Supplementary note on side-chain swaps in a 94-residue minibinder against a bacterial vitellogenin domain-containing protein

The target is a vitellogenin domain-containing protein from Bacteria, and the sequence used may be one domain of it.

Target sequence: MYNYISIQPYKIQQNQYIPCQLPQGNRNYTIVDKNKVDHFVSQKEAALPYLTDILIHSNNETQIVETLHIVNSMLDNGVKGIEKMYPVLSRFNNTTSPNIQTYLAGIYRKTQVPDAFGPLIKMLIQNSIRPQTSNFDPNEEIGGAILSYISDRFKNQPQK

Starting binder sequence: MKKIFGFLGEDEKERYEEAEAINAILTKANAIIKKKKGKSLIERLEKPSKNPVEEIIEELGNDEEILEEIREEYKGIDPAREKIIERLLELLRS

The two are predicted to dock like this:
Amino acid sequence: MYNYISIQPYKIQQNQYIPCQLPQGNRNYTIVDKNKVDHFVSQKEAALPYLTDILIHSNNETQIVETLHIVNSMLDNGVKGIEKMYPVLSRFNNTTSPNIQTYLAGIYRKTQVPDAFGPLIKMLIQNSIRPQTSNFDPNEEIGGAILSYISDRFKNQPQK
Amino acid sequence: MKKIFGFLGEDEKERYEEAEAINAILTKANAIIKKKKGKSLIERLEKPSKNPVEEIIEELGNDEEILEEIREEYKGIDPAREKIIERLLELLRS
Repeated sequence: MYNYISIQPYKIQQNQYIPCQLPQGNRNYTIVDKNKVDHFVSQKEAALPYLTDILIHSNNETQIVETLHIVNSMLDNGVKGIEKMYPVLSRFNNTTSPNIQTYLAGIYRKTQVPDAFGPLIKMLIQNSIRPQTSNFDPNEEIGGAILSYISDRFKNQPQK
Repeated sequence: MKKIFGFLGEDEKERYEEAEAINAILTKANAIIKKKKGKSLIERLEKPSKNPVEEIIEELGNDEEILEEIREEYKGIDPAREKIIERLLELLRS
């Protein structure tokens, strides 16, 4: 497996900056170091064991959210194999953290792992019966993920 | 983010309203299913399934009583949300 997953000592580059591809609008997302994201994206599938190890062992919400954000960015850049992380990702299916829920839903939306559909529905319903006081609503991303699963099911072009 | 379902909502506000519509539908369906069948939608989703998306869609789409109860719950409250809910219910019935 990938023994070199410990962080490579960089690059001489001045950490080119590319605007982080955050979703627009009603979502609040943690700002992530663009250079760190690019580093993991450039390693592609080789980074997955390292990121997986973080998700298995971490109890630090900031670290978990950062890692899930990196995984989302890797999906946006075509990195393969992330659907195989579902057993590890499912550890977070019962979280009440809005940030974790949001990024987790993004991963499920993009990987379409069938086993994640039930957990998405459960998260959305349970959030709806709790008082909400956060600056953002994770149900926006969770609902979008659920709709993405349903839409993939209806390939005959439902009317709009 | 890519467009969901091809709904008319192309800006973030309309996508938010689509997500709220699915929230309303699933929340109501969960309550109705528990009342009528003794087990909520959440309780059914906790068991493993090879085709969980298809099973849920068929469960909801094949029970006209549940779909009609949902439609009546939201009729006349908010025209924009009602339109989204009607469209989503139509998709579930297929």

All structures and all effects on binding described here were computed; none was measured.

The first candidate carried p.Glu20Lys, in the binder's first helix. In the starting design, which served as the first template, Glu20 sat close to the target's Asp137, so two negative charges faced each other. The candidate came out ahead in the prediction, by a plain margin, and became the new template. Lys20 was modelled in a salt bridge with Asp137, and the binder's pose shifted somewhat. Replacing a like-charge clash with an attraction is the likely reason.

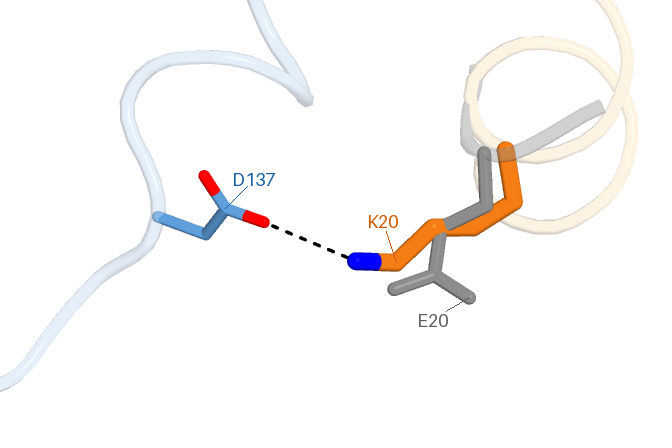
Close-up of p.Glu20Lys, with the old side chain in gray, the new one in orange and the target's Asp137 in blue. Here and below, any dashes link polar atoms that lie close in one sampled model; only those that persist from model to model count as bonds in the text.

The next swap, p.Phe5Leu, lay in the loop near the binder's N-terminus, where Phe5 only grazed the target's Leu147. The prediction put the candidate level with the template, which was kept. Leu5 made no steady contact with the target, and elsewhere the binder's Pro52 lost its packing against Pro114. Since Phe5 had contributed so little contact, its loss probably mattered little.

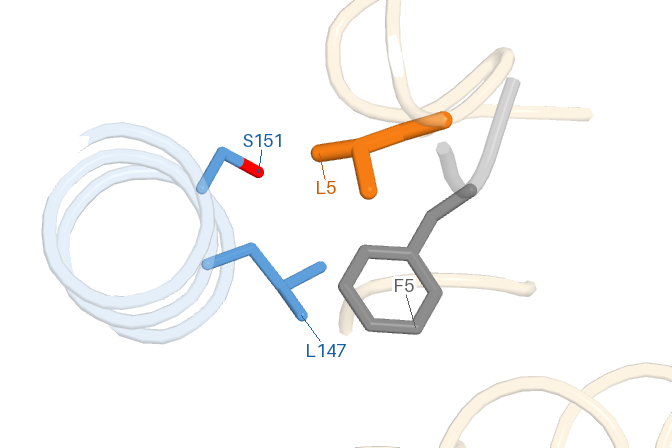
Close-up of p.Phe5Leu, with the target's Leu147 and Ser151 drawn.

At the other end of the chain, p.Ser94Ala changed the binder's last residue, which had no steady contact with the target. Predicted binding was essentially unchanged, and the template stayed in place. Ala94 made only a slight contact with the target's Lys160. A small side chain replaced another small one at the margin of the interface, which fits the flat result.

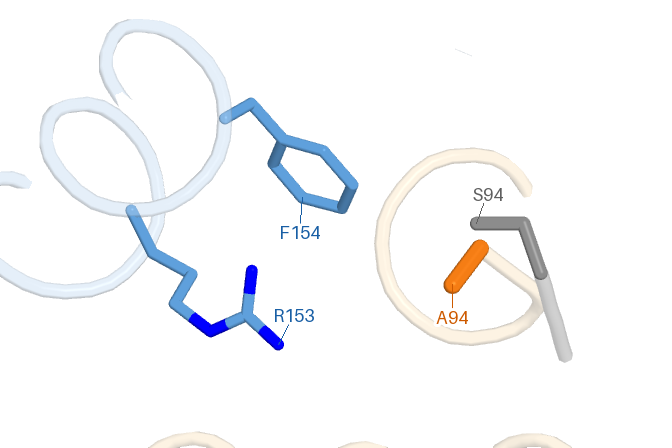
Close-up of p.Ser94Ala, with the target's Arg153 and Phe154 drawn.

The following candidate returned to the first helix with p.Ile22His. Ile22 packed against the target's Gly143 and Leu147. The candidate was predicted to bind far more weakly, and the template was retained. The model gave no reliable placement for this variant, so no new contacts can be described. A plausible reason is that histidine, more polar than isoleucine, is a poor partner for the greasy side chain of Leu147.

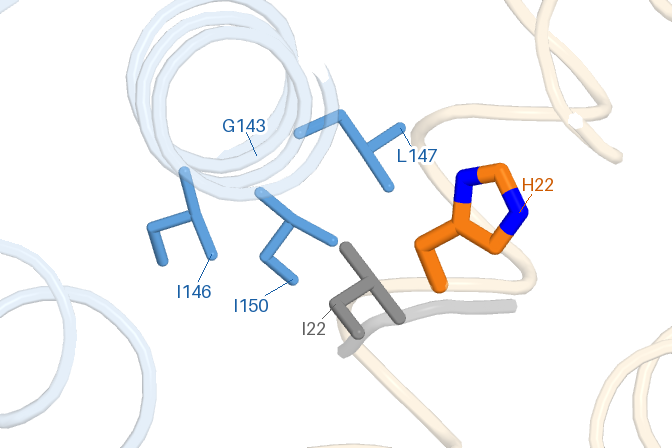
Close-up of p.Ile22His, with the target's Gly143, Ile146, Leu147 and Ile150 drawn.

Next came p.Leu45Lys, in the loop between the first and second helices. Leu45 rested on the target's Gly118 and Ile121. The candidate fell far behind in the prediction and was not carried forward. Its modelled complex was too uncertain for contacts to be read. The likely problem is a charged side chain placed where Ile121 offers only a hydrophobic surface.

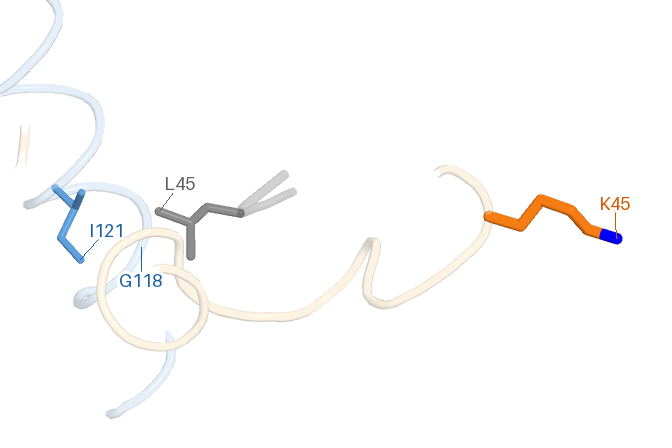
Close-up of p.Leu45Lys, with the target's Gly118 and Ile121 drawn.

Two swaps were then made together: p.Ala19Lys in the first helix and p.Ile42Leu in the loop. Ala19 packed on the target's Glu140, while Ile42 lay against Lys122 and Ile125. The pair was predicted to bind far more weakly than the template, which remained in use. No dependable pose emerged for either new residue. Lysine is much larger than alanine and may not have fitted, but the swaps were never separated, so the blame cannot be assigned.

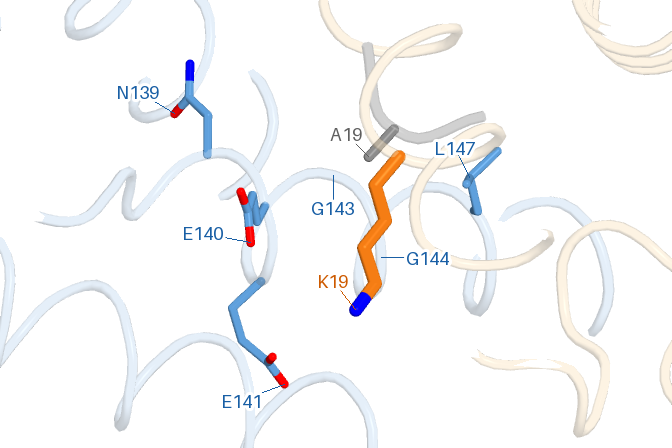
Close-up of p.Ala19Lys, with the target's Asn139, Glu140, Glu141, Gly143, Gly144 and Leu147 drawn.

With p.Phe7Leu, the N-terminal loop was changed again. Phe7 packed on the target's Leu147. The candidate finished about even with the template, which was left unchanged. Leu7 had no steady contact with the target, the pose shifted, and the binder's Pro52 again lost its packing on Pro114. The contacts that disappeared do not explain why the prediction held level.

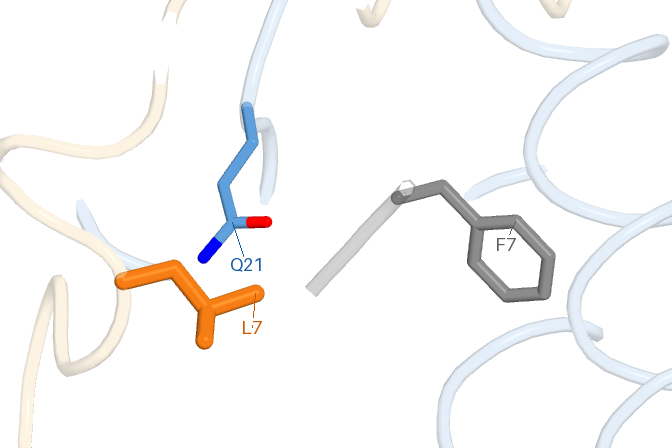
Close-up of p.Phe7Leu, with the target's Gln21 drawn.

The next candidate held p.Asn23Ser, in the middle of the first helix. Asn23 packed on the target's Leu124 and formed a hydrogen bond with Ser128. This candidate came out plainly ahead in the prediction and replaced the template. Ser23 still packed on Leu124, and the binder's Thr27, one turn further along, now made a hydrogen bond with Ser128. The smaller side chain thus kept the packing while a neighbor took over the polar contact, which may account for the gain.

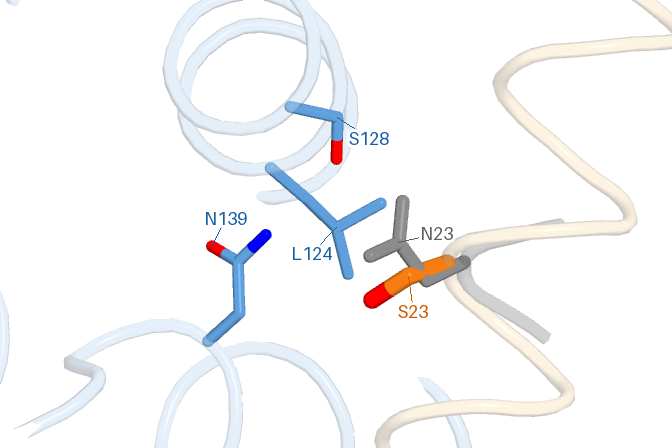
Close-up of p.Asn23Ser, with the target's Leu124, Ser128 and Asn139 drawn.

Position 22 was revisited with p.Ile22Asn, again giving up the isoleucine that packed on the target's Gly143 and Leu147. Predicted binding weakened greatly, and the template did not change. As with histidine at this site, the model could not place the variant with confidence. Asparagine is also polar, so both results are consistent with a need for a hydrophobic side chain beside Leu147.

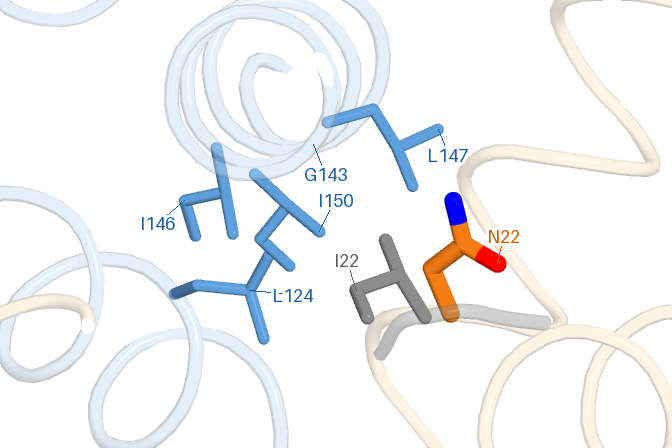
Close-up of p.Ile22Asn, with the target's Leu124, Gly143, Ile146, Leu147 and Ile150 drawn.

The swap p.Lys2Trp was made near the start of the binder, where Lys2 had no steady contact with the target. The prediction showed no real difference, and the template was kept. The pose shifted, and Trp2 made only light contact with the target's Asn72 and Lys110. A large aromatic side chain can add contact surface, but here it probably gained too little to count.

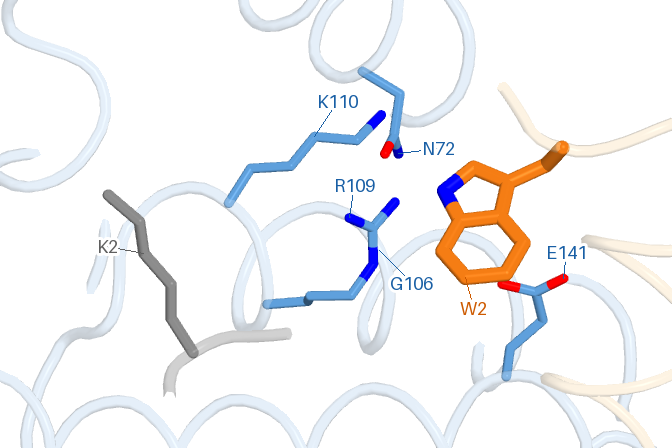
Close-up of p.Lys2Trp, with the target's Asn72, Gly106, Arg109, Lys110 and Glu141 drawn.

Another candidate changed the serine now at position 23, with p.Ser23Phe. Ser23 packed on the target's Leu124. The candidate dropped far behind in the prediction, so the template kept its serine. No trustworthy pose was obtained. Phenylalanine is hydrophobic and could in principle suit Leu124, so its bulk is the likelier obstacle at a position that had accepted both asparagine and serine.

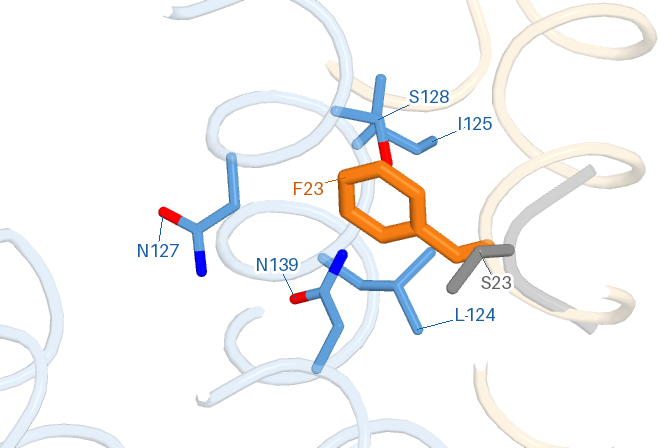
Close-up of p.Ser23Phe, with the target's Leu124, Ile125, Asn127, Ser128 and Asn139 drawn.

In p.Lys2Arg, one positively charged residue replaced another at a position without steady target contact. The candidate matched the template in the prediction and was not carried forward. Arg2 made no steady contact either, which is in keeping with the conserved charge and the position's distance from the interface.

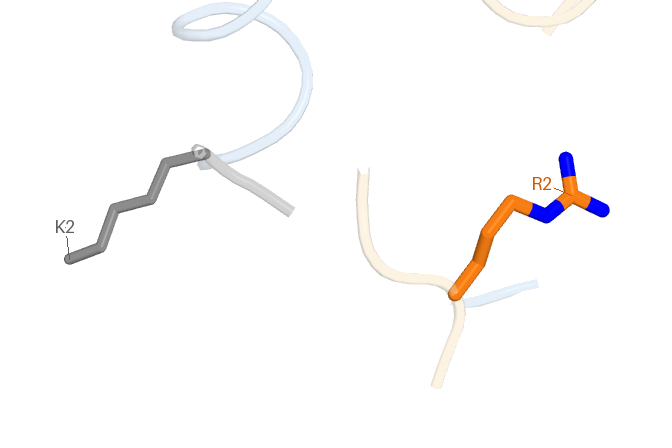
Close-up of p.Lys2Arg, where no target residue is close enough to be drawn.

A further pair combined p.Asn30Leu, near the end of the first helix, with p.Glu46Asp in the following loop. Asn30 packed on the target's Ile125, and Glu46 formed a salt bridge with Lys122. The candidate was predicted to bind much more weakly, and the template stood. Neither new residue could be placed reliably. Aspartate keeps the charge of glutamate but is shorter, so it may have reached Lys122 less well; the share of each swap remains unknown.

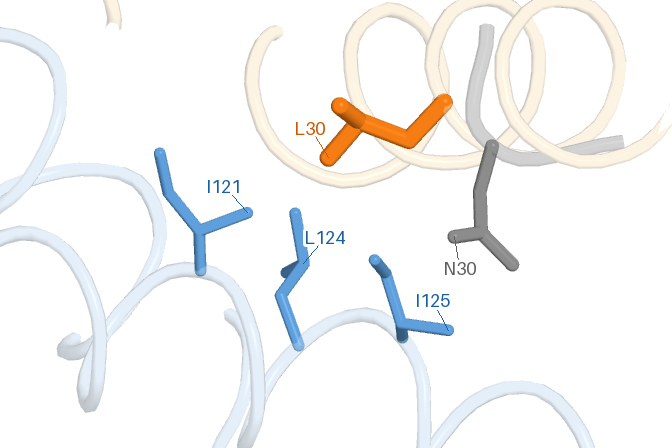
Close-up of p.Asn30Leu, with the target's Ile121, Leu124 and Ile125 drawn.

Glu46 was changed again in the next pair, p.Leu26Ala with p.Glu46Gln. Leu26, in the first helix, packed on the target's Ile125 and Ile146, and Glu46 still paired with Lys122. This candidate, too, came out far behind in the prediction, and the template was unaltered. Its pose was not dependable. Alanine offers less hydrophobic surface than leucine, and glutamine lacks glutamate's charge, so either swap could have contributed.

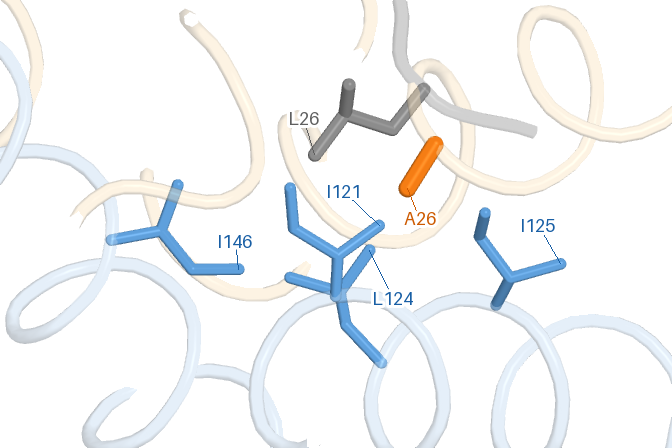
Close-up of p.Leu26Ala, with the target's Ile121, Leu124, Ile125 and Ile146 drawn.

The next candidate brought back p.Phe5Leu, now joined by p.Leu92Val in the third helix. In the current template Phe5 had no steady target contact, and Leu92 only brushed the target's Ile150. The pair was predicted to bind far more tightly and became the template. Neither Leu5 nor Val92 made a steady contact. The pose shifted: the binder's Val53 gained packing on Pro114, while Leu45 lost Gly118 and Ile57 lost Arg153. These mixed changes do not explain so large a gain. Leu5 alone had made no difference in an earlier template, but Val92 was never tried alone, so the credit stays with the pair.

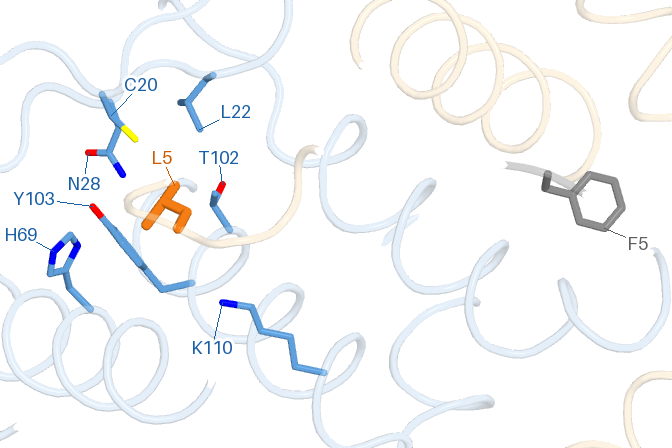
Close-up of p.Phe5Leu, with the target's Cys20, Leu22, Asn28, His69, Thr102, Tyr103 and Lys110 drawn.

That candidate was the best of the series, predicted to bind far more tightly than the starting design. It carries four swaps: p.Phe5Leu, p.Glu20Lys, p.Asn23Ser and p.Leu92Val.

Final binder sequence: MKKILGFLGEDEKERYEEAKAISAILTKANAIIKKKKGKSLIERLEKPSKNPVEEIIEELGNDEEILEEIREEYKGIDPAREKIIERLLELVRS

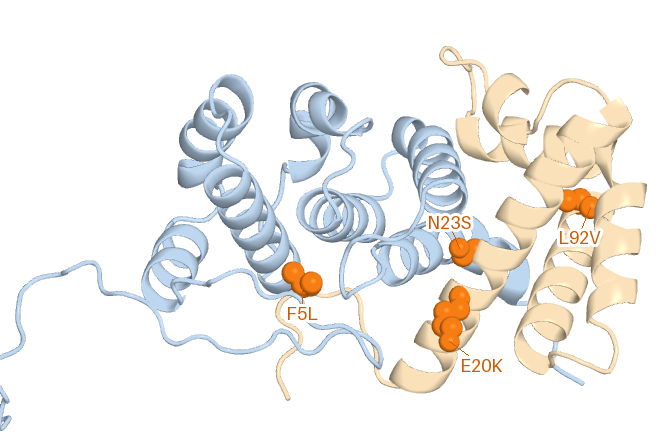
The whole final complex, with the target in pale blue, the binder in pale orange and the side chains that differ from the start shown as orange spheres.

Taken together, the predictions favor a binder whose first helix presents a hydrophobic face to this target. Position 22 should stay hydrophobic beside Leu147, since both polar replacements failed there. Leu26 packs on Ile121, Ile125 and Ile146 and is best kept, though its one test was paired. Position 23 wants a small side chain, with serine favored over asparagine and phenylalanine avoided. Position 20 favors a positive charge near Asp137, although that salt bridge is not among the steady contacts of the final model. In the loop, position 45 calls for a hydrophobic residue against Ile121, not lysine. Keeping Ala19, Ile42, Asn30 and Glu46 is the cautious choice, because changes there failed only in pairs. The second helix adds Val53 and Ile56 against Phe117 and a salt bridge from Glu54 to Arg153, and the third adds Leu91 against Ile150 and Arg153; none of these was tested by a swap. Positions 2, 5, 7 and 94 tolerated single changes, so they offer room for variation but little predicted gain on their own.